Mutating an antibody Fv against a bacterial DUF3223 domain-containing protein

Target sequence: MPAKPIDLGPMHFEKKEDAVAYLHKMLHRYDLGDKVSDDDAIILRAALAHHRDAEVKVGCGITYFSVRTADFGTRCFWLNRNDGTTEKFSHKTCIYST

Starting Fv, numbered sequentially along each chain: VH: EVQLVQSGPELKKPGASVKVSCKASGYIDRSLFLNWVRQAPGQGLEWMGWIWFYFGEPTYADDFKGRFVFSLDTSVSTAYLQISSLKAEDTAVYYCERFQYPNNWGQGTLVTVSS VL: DIQVTQSPSSLSASVGDRVTITCITSTDISYLSNWYQQKPGKVPKLLISGFNNLQPGVPSRFSGSGSGTDFTLTISSLQPEDVATYYCLQSHNGLFTFGQGTKVEIK

Folding the sequences together gives this model.
Amino acid sequence: MPAKPIDLGPMHFEKKEDAVAYLHKMLHRYDLGDKVSDDDAIILRAALAHHRDAEVKVGCGITYFSVRTADFGTRCFWLNRNDGTTEKFSHKTCIYST
Amino acid sequence: EVQLVQSGPELKKPGASVKVSCKASGYIDRSLFLNWVRQAPGQGLEWMGWIWFYFGEPTYADDFKGRFVFSLDTSVSTAYLQISSLKAEDTAVYYCERFQYPNNWGQGTLVTVSS
Amino acid sequence: DIQVTQSPSSLSASVGDRVTITCITSTDISYLSNWYQQKPGKVPKLLISGFNNLQPGVPSRFSGSGSGTDFTLTISSLQPEDVATYYCLQSHNGLFTFGQGTKVEIK
Repeated sequence: MPAKPIDLGPMHFEKKEDAVAYLHKMLHRYDLGDKVSDDDAIILRAALAHHRDAEVKVGCGITYFSVRTADFGTRCFWLNRNDGTTEKFSHKTCIYST
Repeated sequence: EVQLVQSGPELKKPGASVKVSCKASGYIDRSLFLNWVRQAPGQGLEWMGWIWFYFGEPTYADDFKGRFVFSLDTSVSTAYLQISSLKAEDTAVYYCERFQYPNNWGQGTLVTVSS
Repeated sequence: DIQVTQSPSSLSASVGDRVTITCITSTDISYLSNWYQQKPGKVPKLLISGFNNLQPGVPSRFSGSGSGTDFTLTISSLQPEDVATYYCLQSHNGLFTFGQGTKVEIK
């Protein structure tokens, strides 16, 4: 499988799988219910921008990110919009949409 | 490679407004963040904030909340810095920076504010 | 806002010397510690992103290190073309702050 690079803002990854691993480690540094730090949020915004549905997911703007469970109990990132709505998103989908 | 070309120098009086442009060319992906950085004559670099290029979401450093407004016109791939109620201390070179790998800087725009 | 103290403010060294520039933050930072070089009359240039990722075309004599509140740029063997002012950029709470700069000269 050919390795393809990806950038998450100022961070460069020679292989997309390394970016996925980076985000996976980030996800697991948090407890369920935690707000993601504002510095990690910079990287999550860059990742989300790659998502095929980025415009819909960003919507009216994002106030913060959090870590919660998804539909089947798996851990994932959640975006929290300016209007109080929330939505889960997959960091793998962010990386592999491109 | 993305290149950033800024508008030319401006000479303004106190109380006026100025709008600096930063045009991006080349391939621009949706994850682009543009930084605005100020450098007064003989001084160091000062981070003003950034804007999320495609989504238009600005973030400002505390000292730049108020008179400084970042905006975009994505139809022409151009970011703008608008400064209102200009003061003599706003005299500086203003840079836009591509805050991504590989990094790149605009050439700078000198704004001079004098009576 | 975070305070970033860069030291020294200036230094003079001989070609071949090892040069160390330090930035200390008023509180712990997260992940991003960038180093920039600005030669006289030129636009700034990013040398190192993150703690230790050299940008394309940057000589390997440049390196970054640090954690917590202390961050260091090292030039292992100073060259004449390294005459410049160096700035660190530190992240905190989604904002960024430059150090005040270090002017490097050749003796």

None of these binders was made or assayed, so every structure and binding effect below is a prediction.

The first candidate combined heavy-chain D29T with light-chain N93Y. Asp29 had no stable contact with the target, while the backbone of Asn93 hydrogen-bonded to target Asp39. With these mutations, recognition of the target was predicted to deteriorate. Tyr93 kept the backbone bond and Thr29 engaged nothing, but heavy-chain Glu57 lost its hydrogen bond to the target's Ile62 backbone, and light-chain Ser30 left target Asp39. Those indirect losses may explain the decline. The starting design remained the running best.

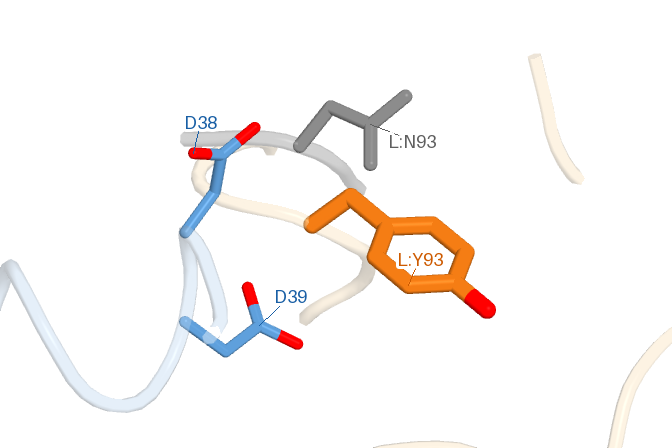
Light-chain N93Y near target Asp38 and Asp39, with the old side chain gray, the new one orange and target residues blue. The close-ups each come from a single predicted structure, whose polar contacts are dashed; the text counts only contacts that most of the models share.

Next came heavy-chain R30V and Y101S with light-chain S49D. Arg30 lay against target Ala49 and hydrogen-bonded to the backbones of Ala49 and His51. Tyr101 rested on target Asp7 and His12 and bonded backbone to backbone with Gly9, while framework Ser49 only grazed target Pro10. The variant was predicted to be a far worse binder than the running best and was dropped. No reliable pose emerged. Removing both arginine's hydrogen-bond donors and tyrosine's ring plausibly loosened two separate footholds.

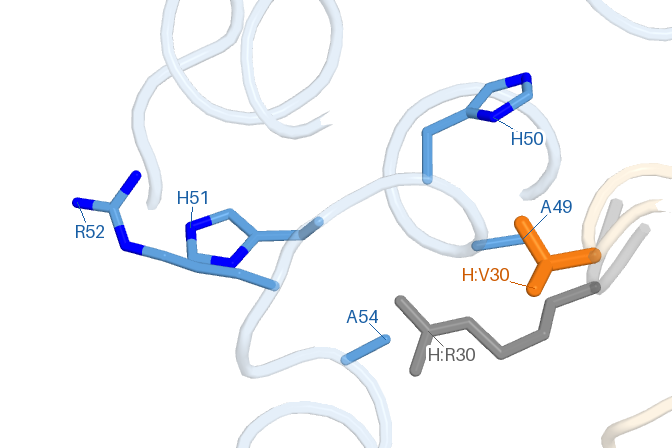
Heavy-chain R30V near target Ala49, His50 and His51.

Light-chain G94Q and F96M both fell in CDR-L3, where the Gly94 backbone hydrogen-bonded to target Asp39 and Phe96 leaned on target Ile42. When the pair was modeled, the complex was severely destabilized, and neither was kept. The binder could not be placed with confidence. Glycine may permit a loop shape that other residues resist, though losing the ring could also have mattered.

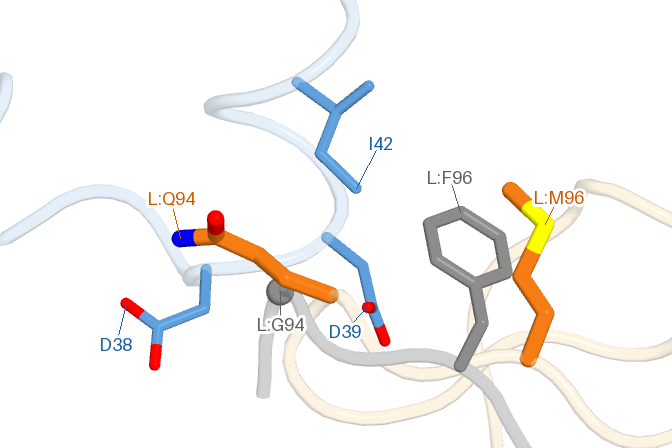
Light-chain G94Q and F96M near target Asp39 and Ile42.

Heavy-chain R30S and F99Y were tried with light-chain G94N. Arg30 held the target backbone at Ala49 and His51, Phe99 covered target Pro10, and Gly94 bonded to target Asp39. The calculations suggested that these mutations left affinity much lower, so the running best stood. Again the pose was uncertain. Arg30 and Gly94 had each now been replaced twice in poor candidates, which hinted at their importance without isolating either.

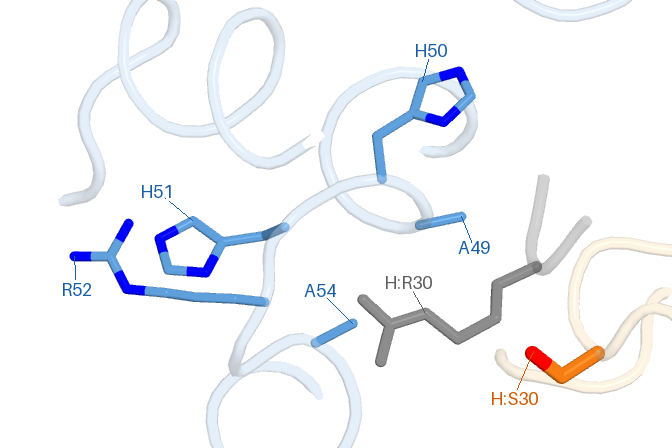
Heavy-chain R30S near target Ala49, His50 and His51.

A candidate with heavy-chain W52F and light-chain N53R was built from the running best. Trp52 had contacted target Arg45, Ala49 and Val58, and Asn53 had no lasting partner. The candidate was the stronger predicted binder and became the running best. Phe52 settled on target Arg45 and Ala46, and Arg53 reached the backbone of target His12. Heavy-chain Tyr54 took up target Ala49 and Ala54, while heavy-chain Phe55 released Ala54 and Glu55. The smaller ring may have let CDR-H2 reseat on the helices, but arginine's longer reach could equally have helped.

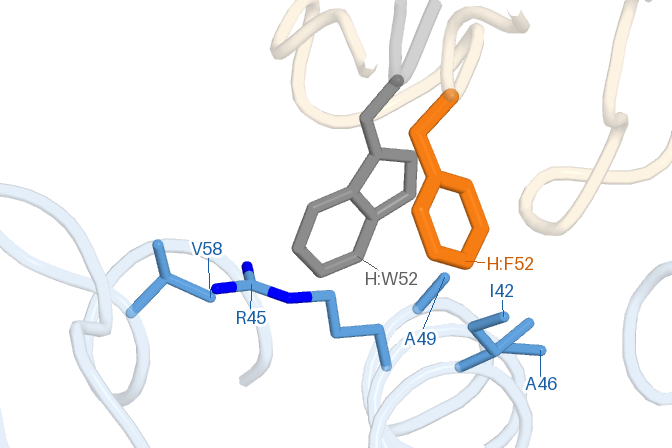
Heavy-chain W52F near target Arg45, Ala46, Ala49 and Val58.

The next mutations were heavy-chain S31I and Y101L. Ser31 sat against target Ala46 and His50, hydrogen-bonding to His50 and the Asp7 backbone, and Tyr101 lay on target His12. Carrying both, the binder formed a much weaker modeled interaction than the running best, and it was set aside. No dependable pose was found. Isoleucine, branched close to its backbone, may have fitted poorly, and leucine could not offer the target's histidine a flat aromatic face.

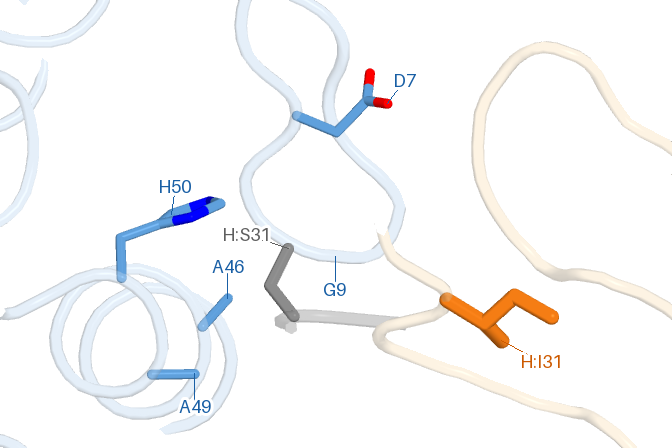
Heavy-chain S31I laid onto the earlier design's pose, near target Asp7, Ala46 and His50.

Heavy-chain F52Y, Y54K and R98Y followed. Phe52 contacted target Arg45 and Ala46, Tyr54 covered target Ala49 and Ala54, and Arg98 just brushed target Asp7. Recognition was expected to deteriorate sharply, and none was retained. Yet Tyr52 added a hydrogen bond to the target's Ile42 backbone, Lys54 formed a salt bridge with target Glu55, and light-chain Arg53 formed one with target Glu14. Lys54 no longer covered Ala54, and Tyr98 found no partner. The new polar contacts perhaps failed to repay the cost of shedding water and losing a ring over the alanines.

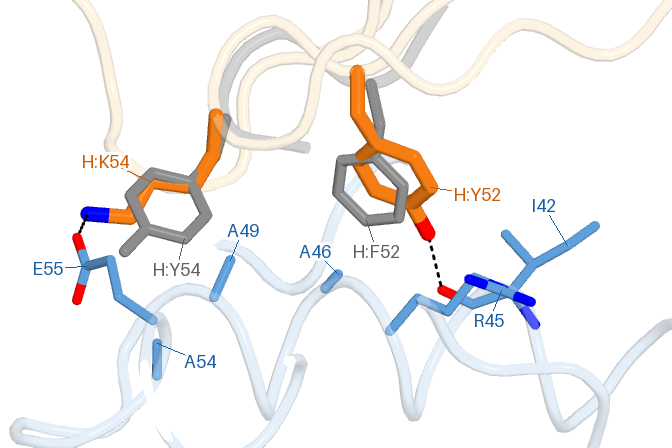
Heavy-chain F52Y and Y54K near target Ile42, Arg45, Ala49, Ala54 and Glu55.

Another candidate carried heavy-chain D29M, Y54W and E57D. Asp29 sat near the like charge of target Asp7, Tyr54 lay on target Ala49 and Ala54, and Glu57 formed a salt bridge with target Arg45. It was computed to be a far worse binder than the running best and was discarded. Met29 made no stable contact, and Trp54 shifted from Ala54 toward target Glu55 and Val58 while keeping Ala49. The shorter Asp57 lost the bridge, which may have added to a poor fit of the bulkier ring.

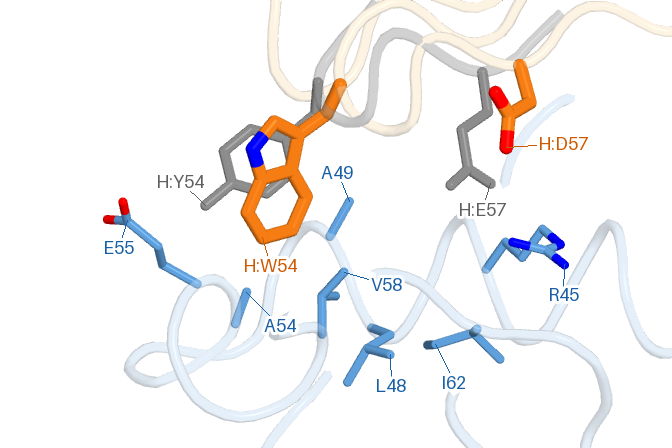
Heavy-chain Y54W and E57D near target Arg45, Ala49, Glu55 and Val58.

Heavy-chain S31Y was tried alone, replacing the serine that touched target Ala46 and hydrogen-bonded to His50 and the Asp7 backbone. When it was modeled, the complex was stabilized, and this became the running best. Tyr31 lay across target Ala49 and His50, so a broad ring apparently suited this helical surface better than serine's hydrogen bonds. Light-chain Tyr31 also reached target Ile43. The gain came despite loss of the bridge from heavy-chain Glu57 to target Arg45, suggesting that it was dispensable.

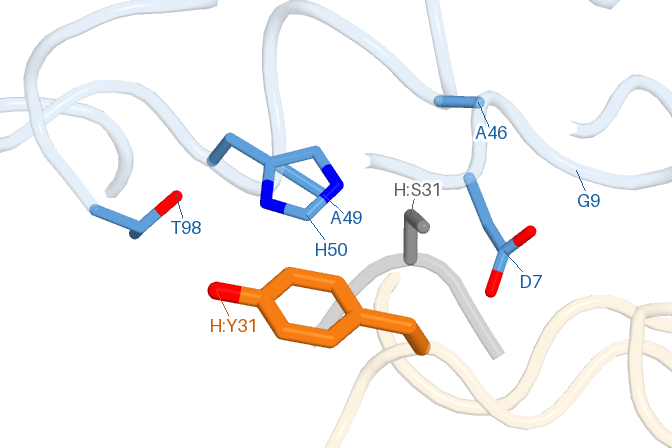
Heavy-chain S31Y near target Asp7, Ala46, Ala49 and His50.

Heavy-chain Q100N was then combined with light-chain S91L and N93D. Gln100 skimmed target Gly9 and Pro10, Ser91 had no regular contact, and the Asn93 backbone bonded to target Asp39. The trio appeared to leave predicted affinity higher and was carried forward. Asn100 fitted against Gly9, Leu91 met target Asp39 and Ile42, and Asp93 kept the backbone bond. Heavy-chain Tyr101 regained target Asp7 and Gly9, and light-chain Tyr31 hydrogen-bonded to target Asp40. Leucine filling unused space beside the nonpolar Ile42 was a plausible contributor, though its effect was not isolated.

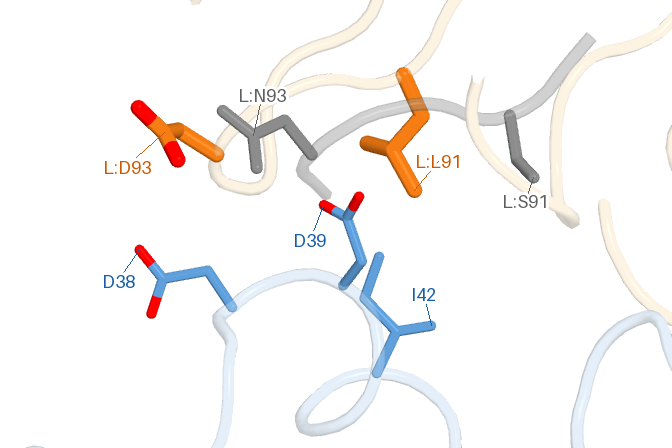
Light-chain N93D and S91L near target Asp39 and Ile42.

The heavy-chain Y31S variant was built from the running best, removing the ring that lay on target Ala49 and His50. It was the weaker binder in the model, so Tyr31 stayed. Ser31 made only glancing contact. Heavy-chain Phe33 lost target Ala46, and heavy-chain Tyr54 gave up target Ala49 and Ala54 as its neighbor Phe55 moved onto Ala54 and Glu55. Tyr31 thus seemed to steady nearby rings as well as supply contact itself.

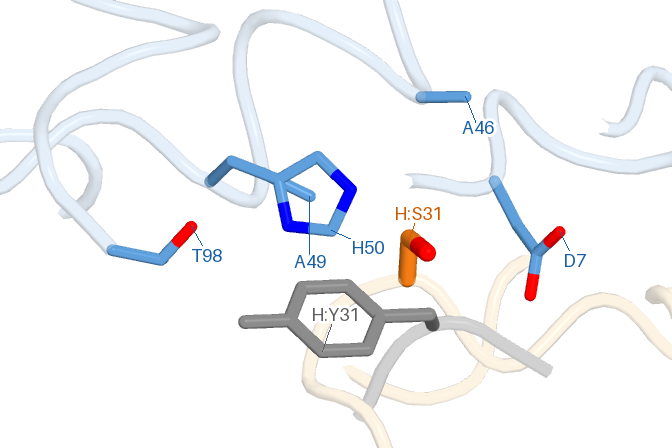
Heavy-chain Y31S near target Ala46, Ala49 and His50.

Heavy-chain F33L replaced a ring that rested on target Ile42 and Ala46. Carrying it, the binder was predicted to interact far more weakly than the running best, and the candidate was dropped. Leu33 scarcely reached Ile42 and lost Ala46, although heavy-chain Arg30 gained a bond to the target's His51 backbone. With these neighbors, the smaller side chain probably left a gap against the helix.

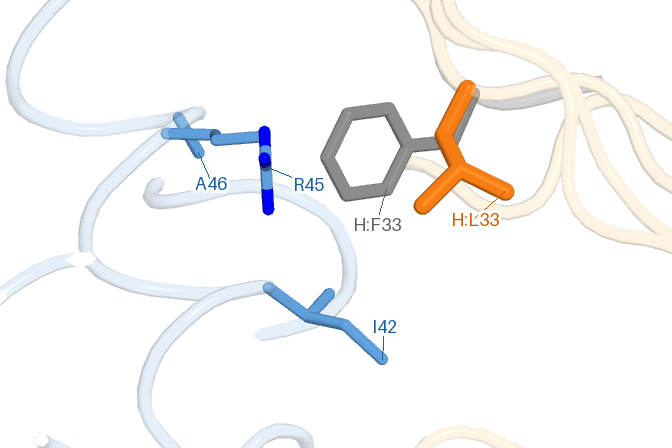
Heavy-chain F33L near target Ile42, Arg45 and Ala46.

Heavy-chain F33L was next joined by heavy-chain D29S and Y54F. Phe33 contacted target Ile42 and Ala46, Asp29 had no stable partner, and Tyr54 covered target Ala49 and Ala54 while bonding to the Glu55 backbone. Recognition was predicted to improve, and all three entered the running best. Leu33 still made little contact and Ser29 had no steady partner, but Phe54 spread over target Ala49, Ala54, Glu55 and Val58. Heavy-chain Arg30 gained a salt bridge to Glu55, and heavy-chain Phe55 reached target Leu48. Removing the hydroxyl may have let the ring settle more closely, and removing Asp29's charge may have freed Arg30. Together, D29S and Y54F evidently offset or erased the cost of F33L.

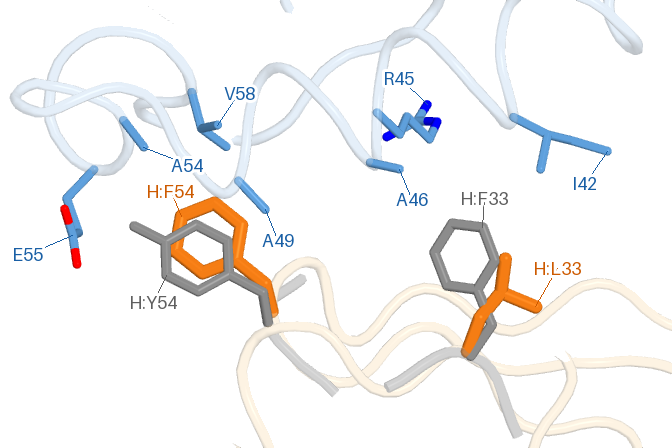
Heavy-chain Y54F and F33L near target Ile42, Ala49, Ala54, Glu55 and Val58.

Light-chain L91K changed the leucine lying against target Asp39 and Ile42. The variant was a far worse predicted binder than the running best, and Leu91 was retained. No trustworthy pose resulted. Although Asp39 offered an opposite charge, the site probably needed leucine's nonpolar bulk and could not accommodate a partly buried amine.

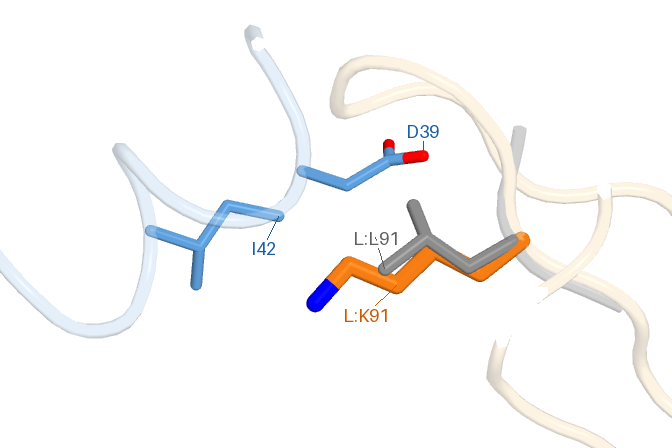
Light-chain L91K laid onto the earlier design's pose, near target Asp39 and Ile42.

Heavy-chain F55L and Y101W were paired with light-chain D93E. Phe55 touched target Arg45, Leu48 and Val58, Tyr101 engaged target Asp7, Gly9 and His12, and the Asp93 backbone bonded to target Asp39. When these were modeled, the complex was destabilized, leaving the running best unchanged. Trp101 and Glu93 preserved their predecessors' contacts, but Leu55 lost Leu48 and heavy-chain Phe54 lost target Glu55. Thinner packing by CDR-H2 was the likeliest cause.

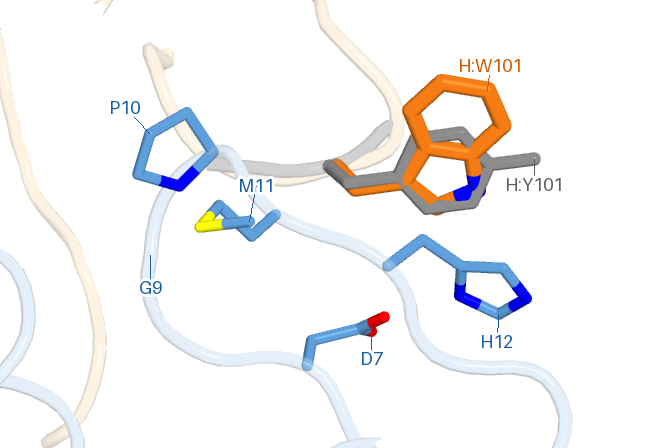
Heavy-chain Y101W near target Asp7, Gly9 and His12.

Heavy-chain N100Q with light-chain L91S and D93N restored the starting residues at those positions. Asn100 had contacted target Gly9, Leu91 target Asp39 and Ile42, and the Asp93 backbone target Asp39. The reversions appeared to leave computed affinity lower and were not adopted. Asn93 kept its bond, but Gln100 made only faint contact and Ser91 disengaged. Heavy-chain Leu33 and Trp50 moved onto target Pro10, while heavy-chain Phe52, Phe54 and Phe55 lost target Arg45, Val58 and Leu48, respectively. The reverted group may therefore have helped orient the whole Fv.

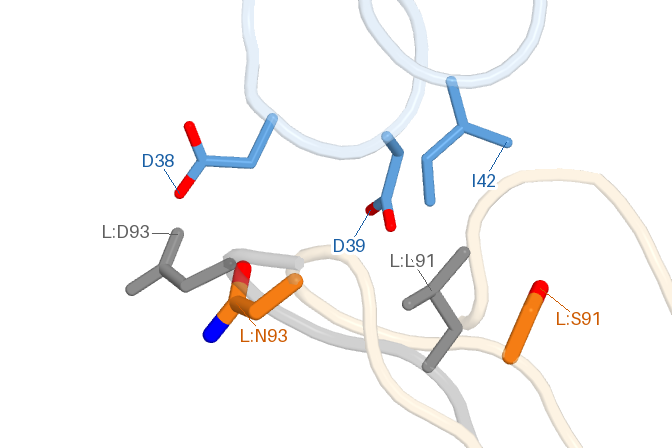
Light-chain D93N and L91S near target Asp39 and Ile42.

A variant with heavy-chain R30W, F52Y and F54I was built from the running best. Arg30 bonded to the target's Ala49 backbone and bridged to Glu55, Phe52 lay on target Arg45, Ala46 and Ala49, and Phe54 covered target Ala49, Ala54, Glu55 and Val58. It was by far the weaker predicted binder and was not kept. Trp30 only brushed Ala49, Tyr52 held the same contacts, and Ile54 lost Glu55. Heavy-chain Trp50 and Asn100 also left target Ile42 and Gly9, respectively. Losing arginine's polar anchor and the ring at 54 probably both contributed.

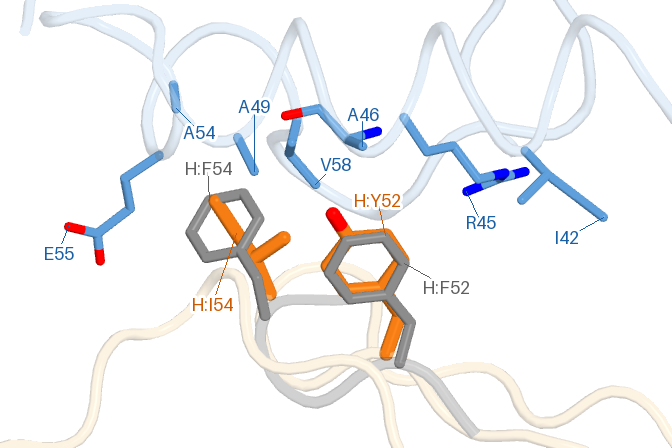
Heavy-chain F54I and F52Y near target Arg45, Ala49, Ala54, Glu55 and Val58.

The best design overall came from the D29S, F33L and Y54F candidate. It also carried heavy-chain S31Y, W52F and Q100N and light-chain N53R, S91L and N93D. It had a confidently modeled interface and was predicted to bind far better than the start.

Final sequence: VH: EVQLVQSGPELKKPGASVKVSCKASGYISRYLLLNWVRQAPGQGLEWMGWIFFFFGEPTYADDFKGRFVFSLDTSVSTAYLQISSLKAEDTAVYYCERFNYPNNWGQGTLVTVSS VL: DIQVTQSPSSLSASVGDRVTITCITSTDISYLSNWYQQKPGKVPKLLISGFNRLQPGVPSRFSGSGSGTDFTLTISSLQPEDVATYYCLQLHDGLFTFGQGTKVEIK

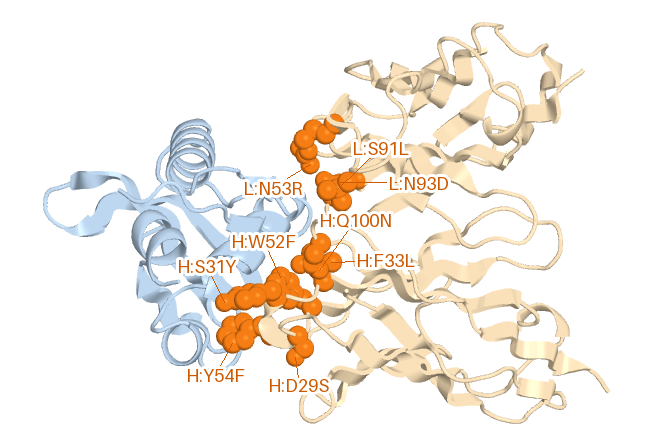
The whole final complex, with the target pale blue, the binder pale orange and side chains that differ from the start as orange spheres.

The predictions favored aromatic rings over the target's helical surface from Arg45 to Val58, where small alanines leave room for flat side chains. Heavy-chain Tyr31 covered target Ala49 and His50, with the clearest support from single mutations, and phenylalanines at heavy-chain 52, 54 and 55 covered the adjoining surface. At the edge, heavy-chain Arg30 supplied a long, positive side chain for the target's Ala49 backbone and Glu55.

Around target Asp39 and Ile42, the models favored nonpolar leucine at light-chain 91, with heavy-chain Trp50 also on Ile42 and light-chain Tyr31 on target Ser37, Asp39 and Asp40. Light-chain 93 and Gly94 bonded to Asp39 through their backbones, so loop shape probably mattered there. Along target Asp7 to His12, the favored design used rings at heavy-chain 99 and 101, compact heavy-chain Asn100 against Gly9, and light-chain Leu32 and Arg53 at Pro10.

The predictions disfavored lysine at light-chain 91, serine at heavy-chain 31, and F33L without its accompanying mutations. With less certainty, since the mutations came in groups, they argued against replacing heavy-chain Arg30 or light-chain Gly94, putting tyrosine at heavy-chain 52, or giving up the rings at heavy-chain 54, 55 and 101. New salt bridges did not by themselves ensure better predicted binding, and close nonpolar packing was the more consistent guide.